The binder covered a patch of YtxJ, a bacillithiol system redox-active protein from Bacillales, where short helical stretches and loops placed nonpolar side chains beside charged and polar ones. All structures and effects on binding described here were computer predictions, presumably reasonable guesses, and none was measured.

Target sequence: MVMSKIETEEQFNELLKEDTFLLFKHSVTCPVSAEAFEQYERYILENEQLKTAYLAVQEARPLSNYVAETFDVKHQSPQAILFKSGKPAWNESHWRITYDSLSKAITE

Starting design, an 82-residue minibinder: QSRDYIVKEGDYTFYLEEDDDEIEIVVEAPPGVSVREAERAVRRLLRRLGRRRYTIDFDEQRRRKNGRLLFLFEITLYPENQ

Backbone model:
């Protein structure tokens, strides 16, 4: 399963209906985000059942702001946000987004 | 509203994400640059951008695979004085 790139609130809200959903906020020009995105890609390739999507902050700023405001999760980029039952359950940013931190958050 | 942009100055590249009261800056620097040198570069950049009232917090640094260094700084902006 390959991750989906999303740009709109409608796409996000449809994915939020899943029991578990991982969102990645990606800054496409930033090397820190490139490193975190590599970790995220590795994780989802080994965990294909996970429902996940990413947004590119430079391309989907309104969606990025909507997520931060609606769920009261301070915006950061890169940022990974795990939603369970439509509510934020975990988030991390920058170099704290790793294969291991994603694995721990998702499997508990 | 937030915005992001890139500034290049000498051998440094700065990746900035800014909103009304904060700037997050990633500094990409050549090998051997210290945190102190990177912070001085951030202060020079902020002066050129007209920012005069702020605090800087260093978060973390890493080395890229190509040997260049990345430094993460968080800038808090203050509107007036003192």
């Amino acid at each position: 399963m390959v991750m989906s790139k999303i740009e709109t609130e409608e796409q996000f809200n449809e994915l939020l209906k899943e029991d578990t959903f991982l969102l990645f906020k990606h800054s496409v020009t930033c090397p820190v985000s490139a490193e975190a995105f590599e970790q995220y890609e590795r994780y989802i390739l080994e965990n294909e059942q996970l429902k996940t999507a990413y947004l590119a902050v430079q391309e989907a700023r309104p969606l990025s702001n909507y997520v931060a405001e609606t769920f009261d999760v301070k915006h950061q980029s890169p940022q990974a946000i795990l939603f369970k039952s439509g509510k934020p359950a975990w988030n991390e940013s920058h170099w704290r987004i790793t294969y291991d931190s994603l694995s721990k958050a998702i499997t508990e | 509203q937030s915005r992001d942009y890139i500034v290049k100055e000498g051998d440094y590249t700065f990746y900035l994400e800014e909103d009304d009261d904060e700037i997050e800056i990633v500094v990409e620097a050549p090998p051997g640059v210290s945190v102190r040198e990177a912070e001085r570069a951030v202060r020079r950049l902020l002066r050129r951008l007209g920012r005069r009232r702020y605090t800087i917090d260093f978060d973390e640094q890493r080395r890229r695979k190509n040997g260049r260094l990345l430094f993460l700084f968080e800038i808090t902006l203050y509107p007036e004085n003192q």

The starting binder laid its strands across this patch. Its second strand reached the target's Thr29, Pro31, Arg61, His75 and Ser77, its third met Val32, Lys74 and His94, and its fourth and fifth lay against Pro31 and Trp95. Each round altered the baseline, the best design up to that point, and every substitution refers to the binder.

Round 1 combined R3Q and E17R. Arg3 had only grazed the target's Arg61, while Glu17 formed a salt bridge with it and hydrogen-bonded to His75 and Ser77. The variant underperformed in silico. Arg17 traded those partners for a hydrogen bond to Gln76, and placing a positive charge near the target's arginine was the likely cost.

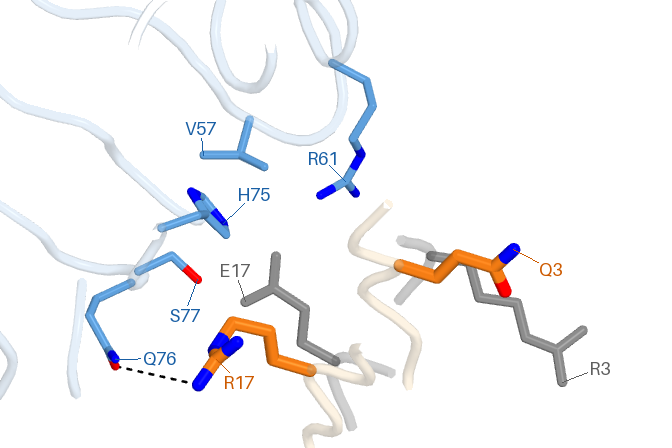
E17R and R3Q near the target's Arg61, His75, Gln76 and Ser77, with old side chains gray, new ones orange and target residues blue. These views use one predicted model apiece and draw its polar contacts as dashes; a bond that most other predictions lack is treated as absent in the text.

Round 2 made E28M, R62W, L70W and L72V. Glu28 had brushed the target's Pro31, while Arg62 and both leucines rested on Trp95, Leu70 also touching Pro31 and Leu72 His94. In silico, this design underperformed the baseline. The replacements at 62, 70 and 72 kept their partners, but Trp70 also reached Val32, which the binder's Val26 no longer touched. The large ring may have displaced existing packing.

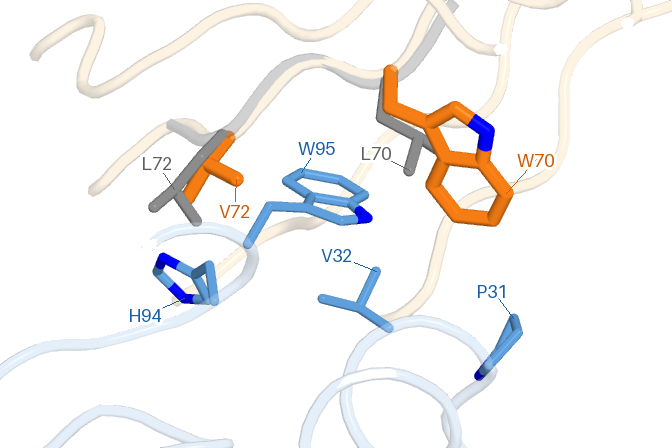
L70W and L72V beside the target's Pro31, Val32, His94 and Trp95, with the old binder laid onto the new pose.

Round 3 introduced S2G, D59Y, E60Y and L70W. Ser2 had hydrogen-bonded to the target's Arg61, Asp59 had skimmed Arg96, and Glu60 and Leu70 had leaned on Trp95. The combination underperformed badly in silico. Gly2 lost the hydrogen bond, Tyr60 stayed on Trp95, and Trp70 lay against Pro31 and Glu35 instead of Trp95. Added bulk perhaps fitted poorly here.

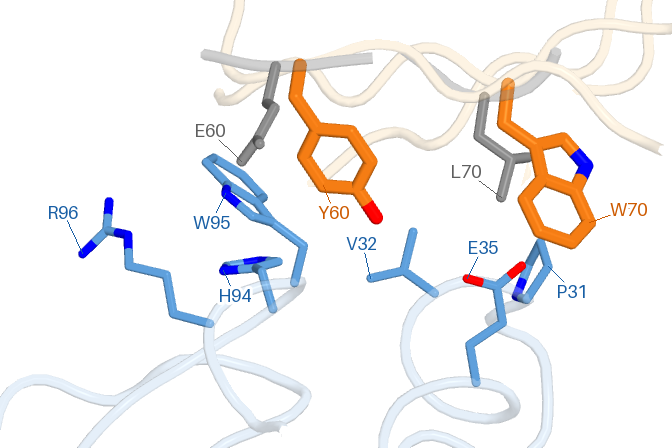
L70W and E60Y around the target's Pro31, Glu35 and Trp95.

Round 4 tested E17W, E22Y and R64W. The binder's glutamates had paired with the target's Arg61 and Lys74, respectively, and Arg64 had touched Pro31. It underperformed in silico by a wide margin. Trp17 lay on His75, Tyr22 on Lys74 and Trp64 on Pro31 and Glu35. Aromatic packing apparently could not replace the lost salt bridges and hydrogen bonds.

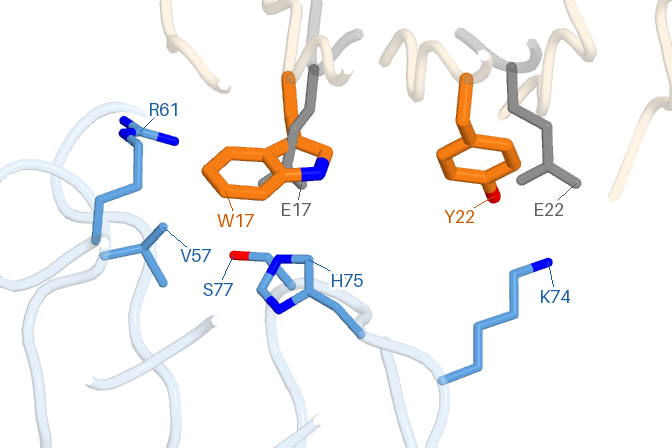
E17W and E22Y near the target's Arg61, Lys74 and His75.

Round 5 brought D4E, E24R, R62K and L70M. Asp4 had engaged the target's Gln58 and Arg61, Glu24 had hydrogen-bonded to His94, and Arg62 and Leu70 had bordered Trp95. The result underperformed in silico. Lys62 and Met70 preserved their contacts, but Glu4 let go of Gln58, and the binder's Glu17 lost its salt bridge. Arg24 left His94 for the His75 backbone and Gln76, close enough to the target's Lys74 that repulsion may have contributed.

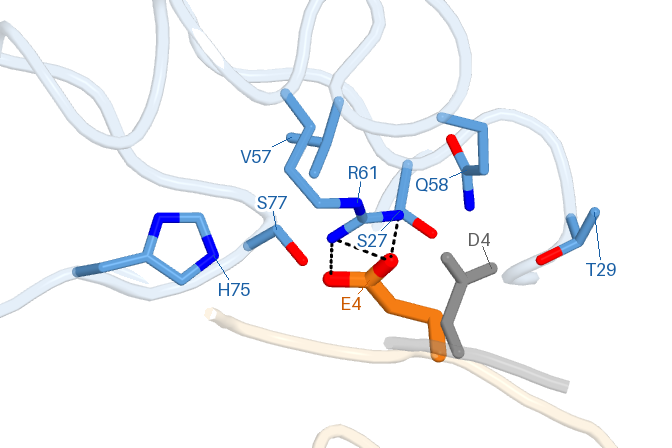
D4E beside the target's Gln58 and Arg61.

Round 6 paired E60Q with R62V, replacing side chains that both rested on the target's Trp95. In silico, the pair underperformed severely. Neither replacement held a steady contact, and although the binder's Arg63 now touched Trp95, that seemed a poor substitute for the original cover.

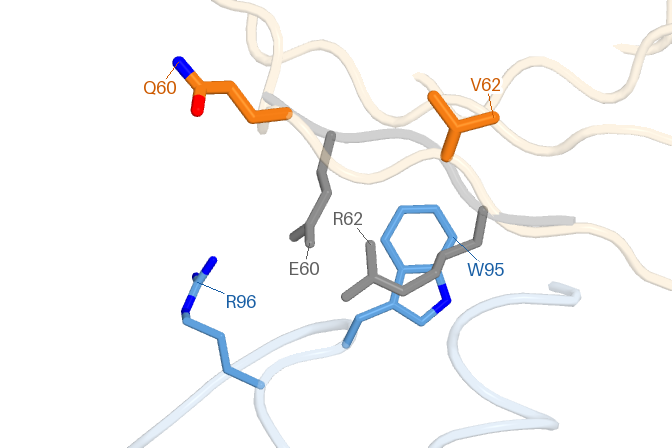
E60Q and R62V near the target's Trp95 and Arg96.

Round 7 tried I6N and R62D. Ile6 had lightly touched the target's Thr29, and Arg62 had lain along Trp95. This variant underperformed the baseline in silico. Asn6 had no stable partner. Asp62 still touched Trp95 and hydrogen-bonded to it, but its negative charge sat near the target's Glu35, a plausible penalty.

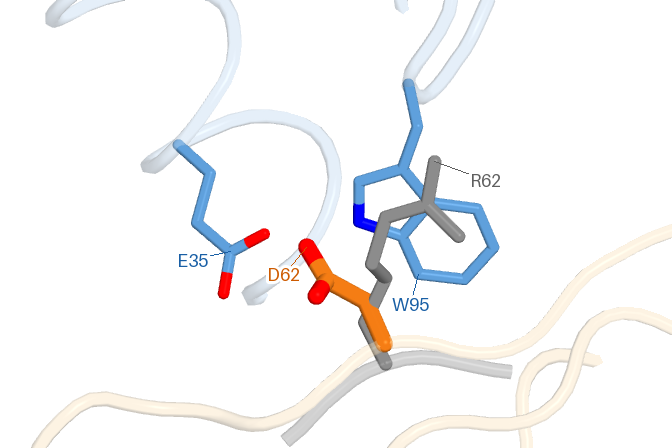
R62D with the target's Glu35 and Trp95.

Round 8 made I23A and E60A. Ile23 had no regular contact with the target, whereas Glu60 touched Trp95. The design outperformed the start in silico and became the baseline. Ala60 remained against Trp95, Ala23 stayed out of contact, and the binder's Tyr15 gained packing on Cys30. A methyl group may have covered the ring without the cost of burying a charge, though neither substitution was tested alone.

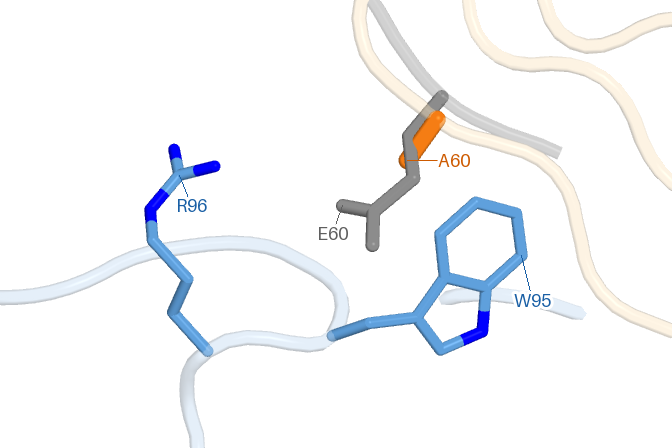
E60A beside the target's Trp95 and Arg96.

Round 9 combined S2G, E24Q, E39R and E74L. Ser2 had hydrogen-bonded to the target's Arg61 and Glu24 to His94. The binder's Glu39 made no steady contact, and its Glu74 just reached Gln76 and His94. Together they outperformed the baseline in silico, and all were kept. Gly2 gave up its hydrogen bond, Arg39 found no partner, and Leu74 grazed His94. Gln24 kept the bond to His94, packed against it and added a bond to the Ser77 backbone. An amide, able to both donate and accept hydrogen bonds, possibly suited this spot better than an acid.

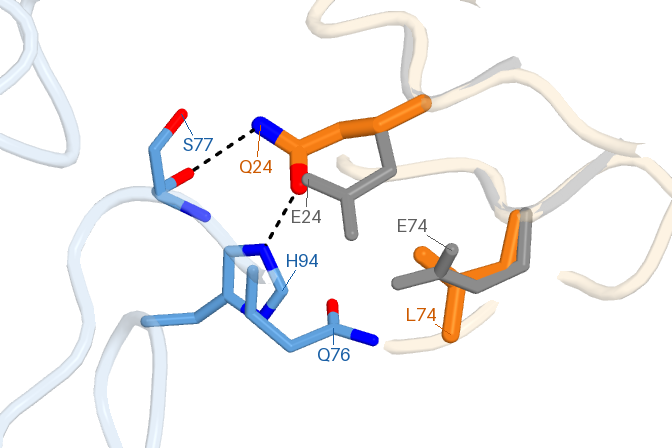
E24Q and E74L near the target's Gln76, Ser77 and His94.

Round 10 introduced Q1H, E17D and R64Y. Gln1 had bonded through its backbone to the target's Asn65, Glu17 held Arg61, His75 and Ser77, and Arg64 by now only brushed Pro31. In silico, the variant outperformed the baseline and replaced it. His1 and Asp17 retained those interactions, while Tyr64 settled onto Pro31. The binder's Ile6 gained Thr29, and its Asp4 exchanged the Arg61 salt bridge for a hydrogen bond to Ser27. The shorter acid may have allowed closer seating, and aromatic rings generally pack well on proline.

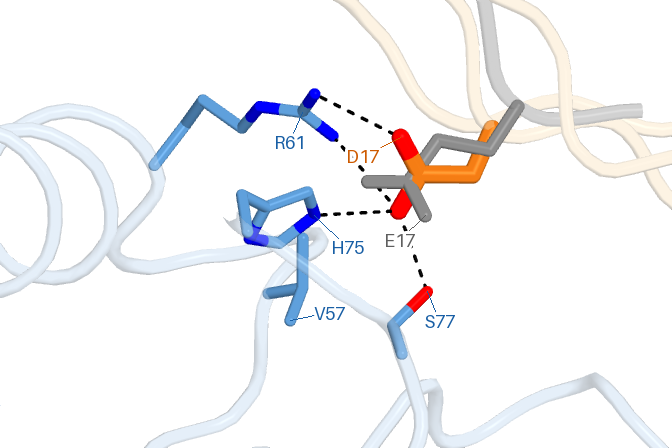
E17D among the target's Val57, Arg61, His75 and Ser77.

Round 11 tested D4A and D59E. Asp4 had hydrogen-bonded to the target's Ser27 and Gln58, while Asp59 had no lasting partner. This pair outperformed the baseline in silico and was carried forward. Ala4 simply packed on Gln58, and Glu59 remained free. The contacts did not explain the gain, though the lost bonds may never have repaid the cost of stripping water from an aspartate.

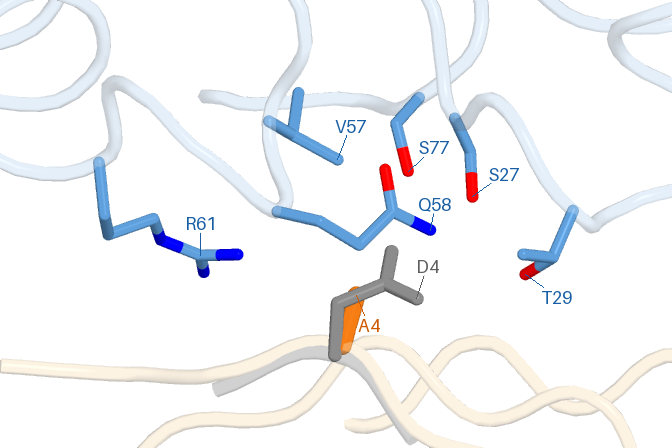
D4A near the target's Ser27, Gln58 and Arg61.

Round 12 made G2N and V26L. Gly2 had barely reached the target's Arg61, and Val26 had nestled against Cys30 and Val32. The design heavily underperformed in silico. Asn2 packed on Arg61, and Leu26 left Cys30 to touch Pro31, Val32 and Trp95. The binder's His1 and Leu74 lost their holds on Asn65 and His94, suggesting that larger side chains had shifted the fit.

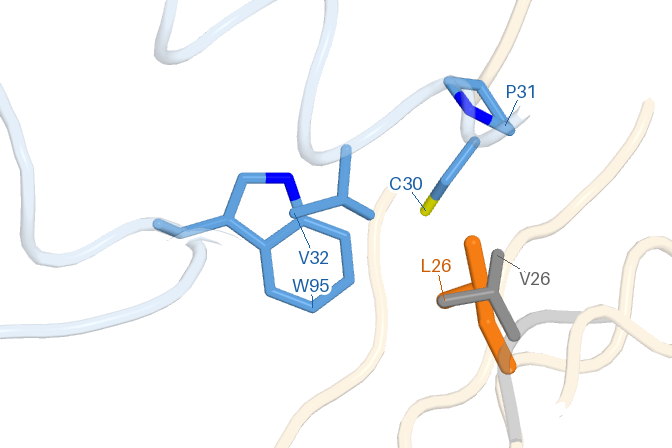
V26L among the target's Cys30, Pro31, Val32 and Trp95.

Round 13 brought Y15F, D17E, R62H and L70I. Tyr15 had covered the target's Thr29, Cys30 and Pro31, Asp17 had held Arg61, His75 and Ser77, and Arg62 and Leu70 had flanked Trp95. Conservative as most of these were, the set greatly underperformed in silico. Each replacement kept its partners, and His62 added a hydrogen bond to Trp95. Only modest packing was lost, at the target's Lys74 and Gln76, so the contacts left the size of the drop unexplained.

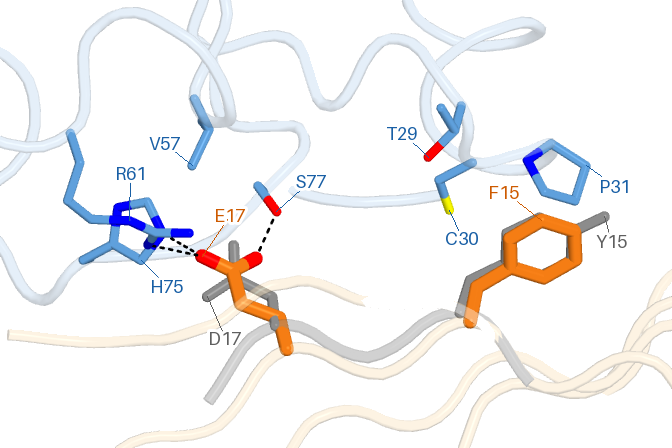
D17E and Y15F near the target's Thr29, Pro31, Arg61 and His75.

Round 14 tried H1N, G2Q, V26L and L70F. His1 had bonded to the target's Asn65, Gly2 had skimmed Arg61, Val26 had touched Cys30 and Val32, and Leu70 had bridged Pro31 and Trp95. In silico, it underperformed by a long way. Asn1 and Gln2 made no steady contact, Leu26 again left Cys30, and Phe70 spread onto Val32. The binder's Tyr15, Tyr64 and Leu74 each lost packing, consistent with a crowded centre.

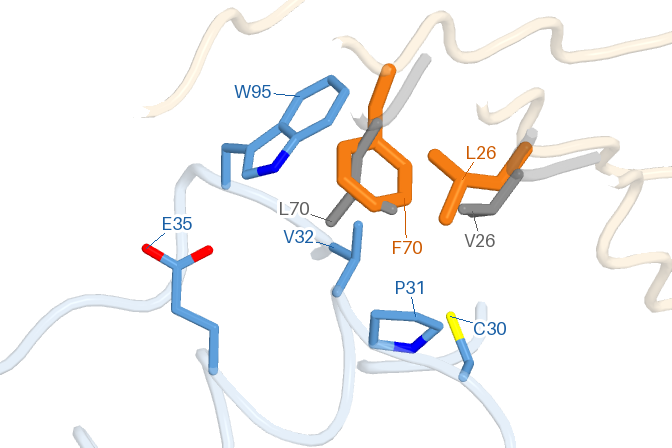
L70F and V26L around the target's Cys30, Pro31, Val32 and Trp95.

Round 15 combined G2W, D17E, V26W and L74H. Gly2 and Asp17 had been beside the target's Arg61, Val26 on Cys30 and Val32, and Leu74 on His94. The variant underperformed drastically in silico. The prediction gave no reliable placement of the binder, so new contacts could not be assigned. Tryptophan may have been too large for the valine's space.

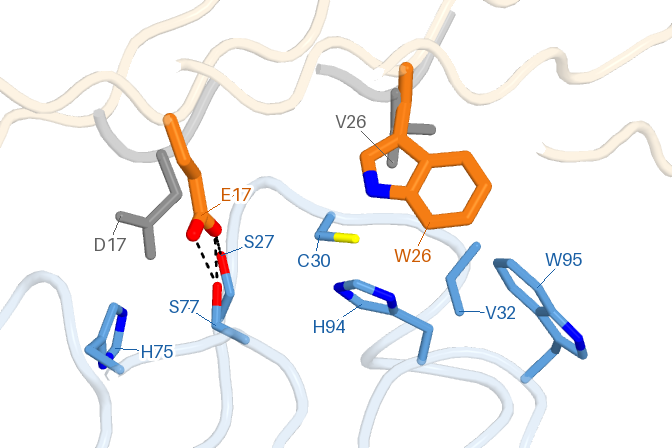
V26W and D17E with the target's Cys30, Val32, His75 and Ser77.

Round 16 introduced E9L, D20P and Y64R. Glu9 and Asp20 had no steady contact with the target, while Tyr64 rested on Pro31. The design roughly matched the baseline in silico and was not adopted. Leu9 and Pro20 stayed clear, and Arg64 only grazed Pro31 and Glu35. Either the tyrosine mattered little, or a new salt bridge from the binder's Asp19 to the target's Arg61 helped offset its loss.

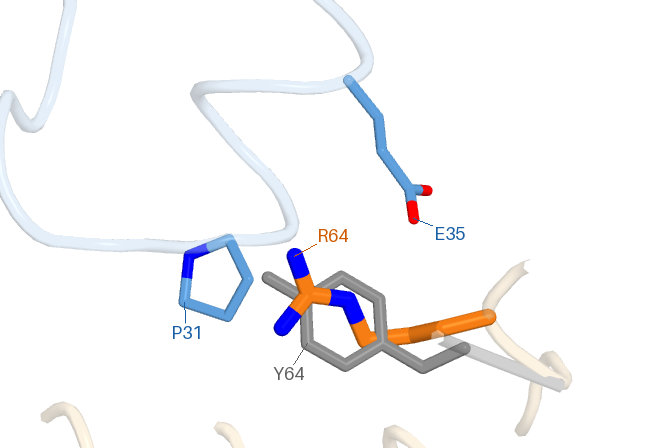
Y64R beside the target's Pro31 and Glu35.

Round 17 made A4H, D17L, V26N and L70I. Ala4 had touched the target's Gln58, Asp17 had held Arg61, His75 and Ser77, Val26 had met Cys30 and Val32, and Leu70 had spanned Pro31 and Trp95. This set underperformed sharply in silico. His4 gained a hydrogen bond to Gln58 and Ile70 kept its partners, but Leu17 lost the entire polar network. Asn26 left Cys30 and bonded to the Val32 backbone. Swapping polar and nonpolar character at 17 and 26 probably mismatched both sites.

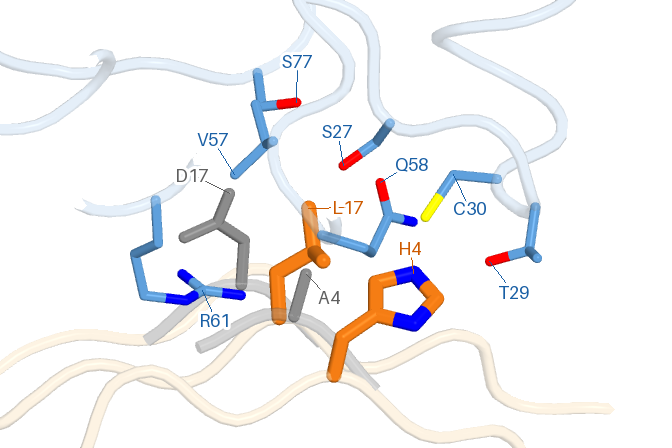
D17L and A4H near the target's Ser27, Gln58, Arg61 and Ser77.

Round 18 tested D17Q, V26F and R62Y, replacing the binder's salt bridge to the target's Arg61, its packing on Cys30 and Val32, and part of its cover on Trp95. In silico, the design underperformed by a large margin. Its position on the target was too uncertain to read contacts from, though lost charge and added bulk were both plausible causes.

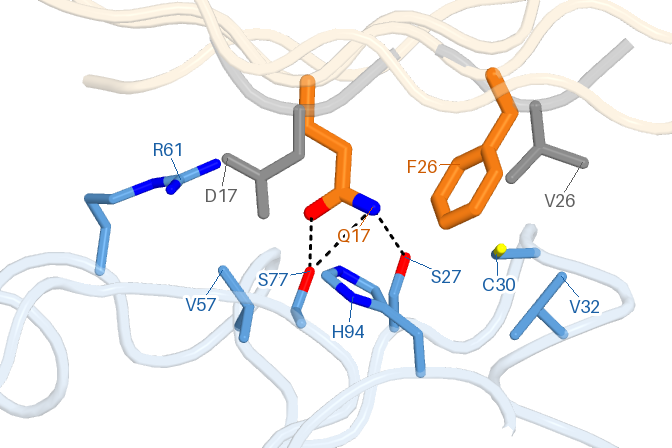
D17Q and V26F with the target's Cys30, Val32, Arg61 and Ser77.

The best design came from round 11 and carried the substitutions from rounds 8 through 11. It far outperformed the start in silico, with a confidently predicted interface.

Final design: HGRAYIVKEGDYTFYLDEDDDEAQIVVEAPPGVSVREARRAVRRLLRRLGRRRYTIDFEAQRRYKNGRLLFLFLITLYPENQ

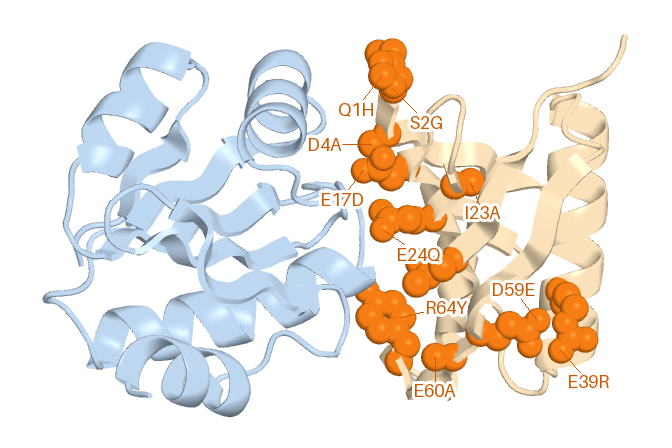
The final complex, with the target pale blue, the binder pale orange and side chains that differ from the start as orange spheres.

The predictions favored a closely fitted nonpolar centre with specific polar contacts beside it, although substitutions always came in groups, so single-position preferences remained inferences. At the centre, they favored the binder's Tyr15 over the target's Thr29, Cys30 and Pro31, and compact Val26 against Cys30 and Val32. Around the target's Trp95, they favored a small Ala60, a long Arg62, and leucines at 70 and 72. Every design that altered 26, 62 or 70 underperformed in silico, while position 64 appeared to accept tyrosine or arginine.

On the polar side, the predictions favored an acid at binder position 17, preferably aspartate, facing the target's Arg61, His75 and Ser77. The best design also set Gln24 between the target's Ser77 and His94, Glu22 against Lys74, and a small Ala4 on Gln58. The predictions argued against added bulk at 26 or 70, removing the acid at 17, and placing like charges near the target's Arg61, Lys74 or Glu35.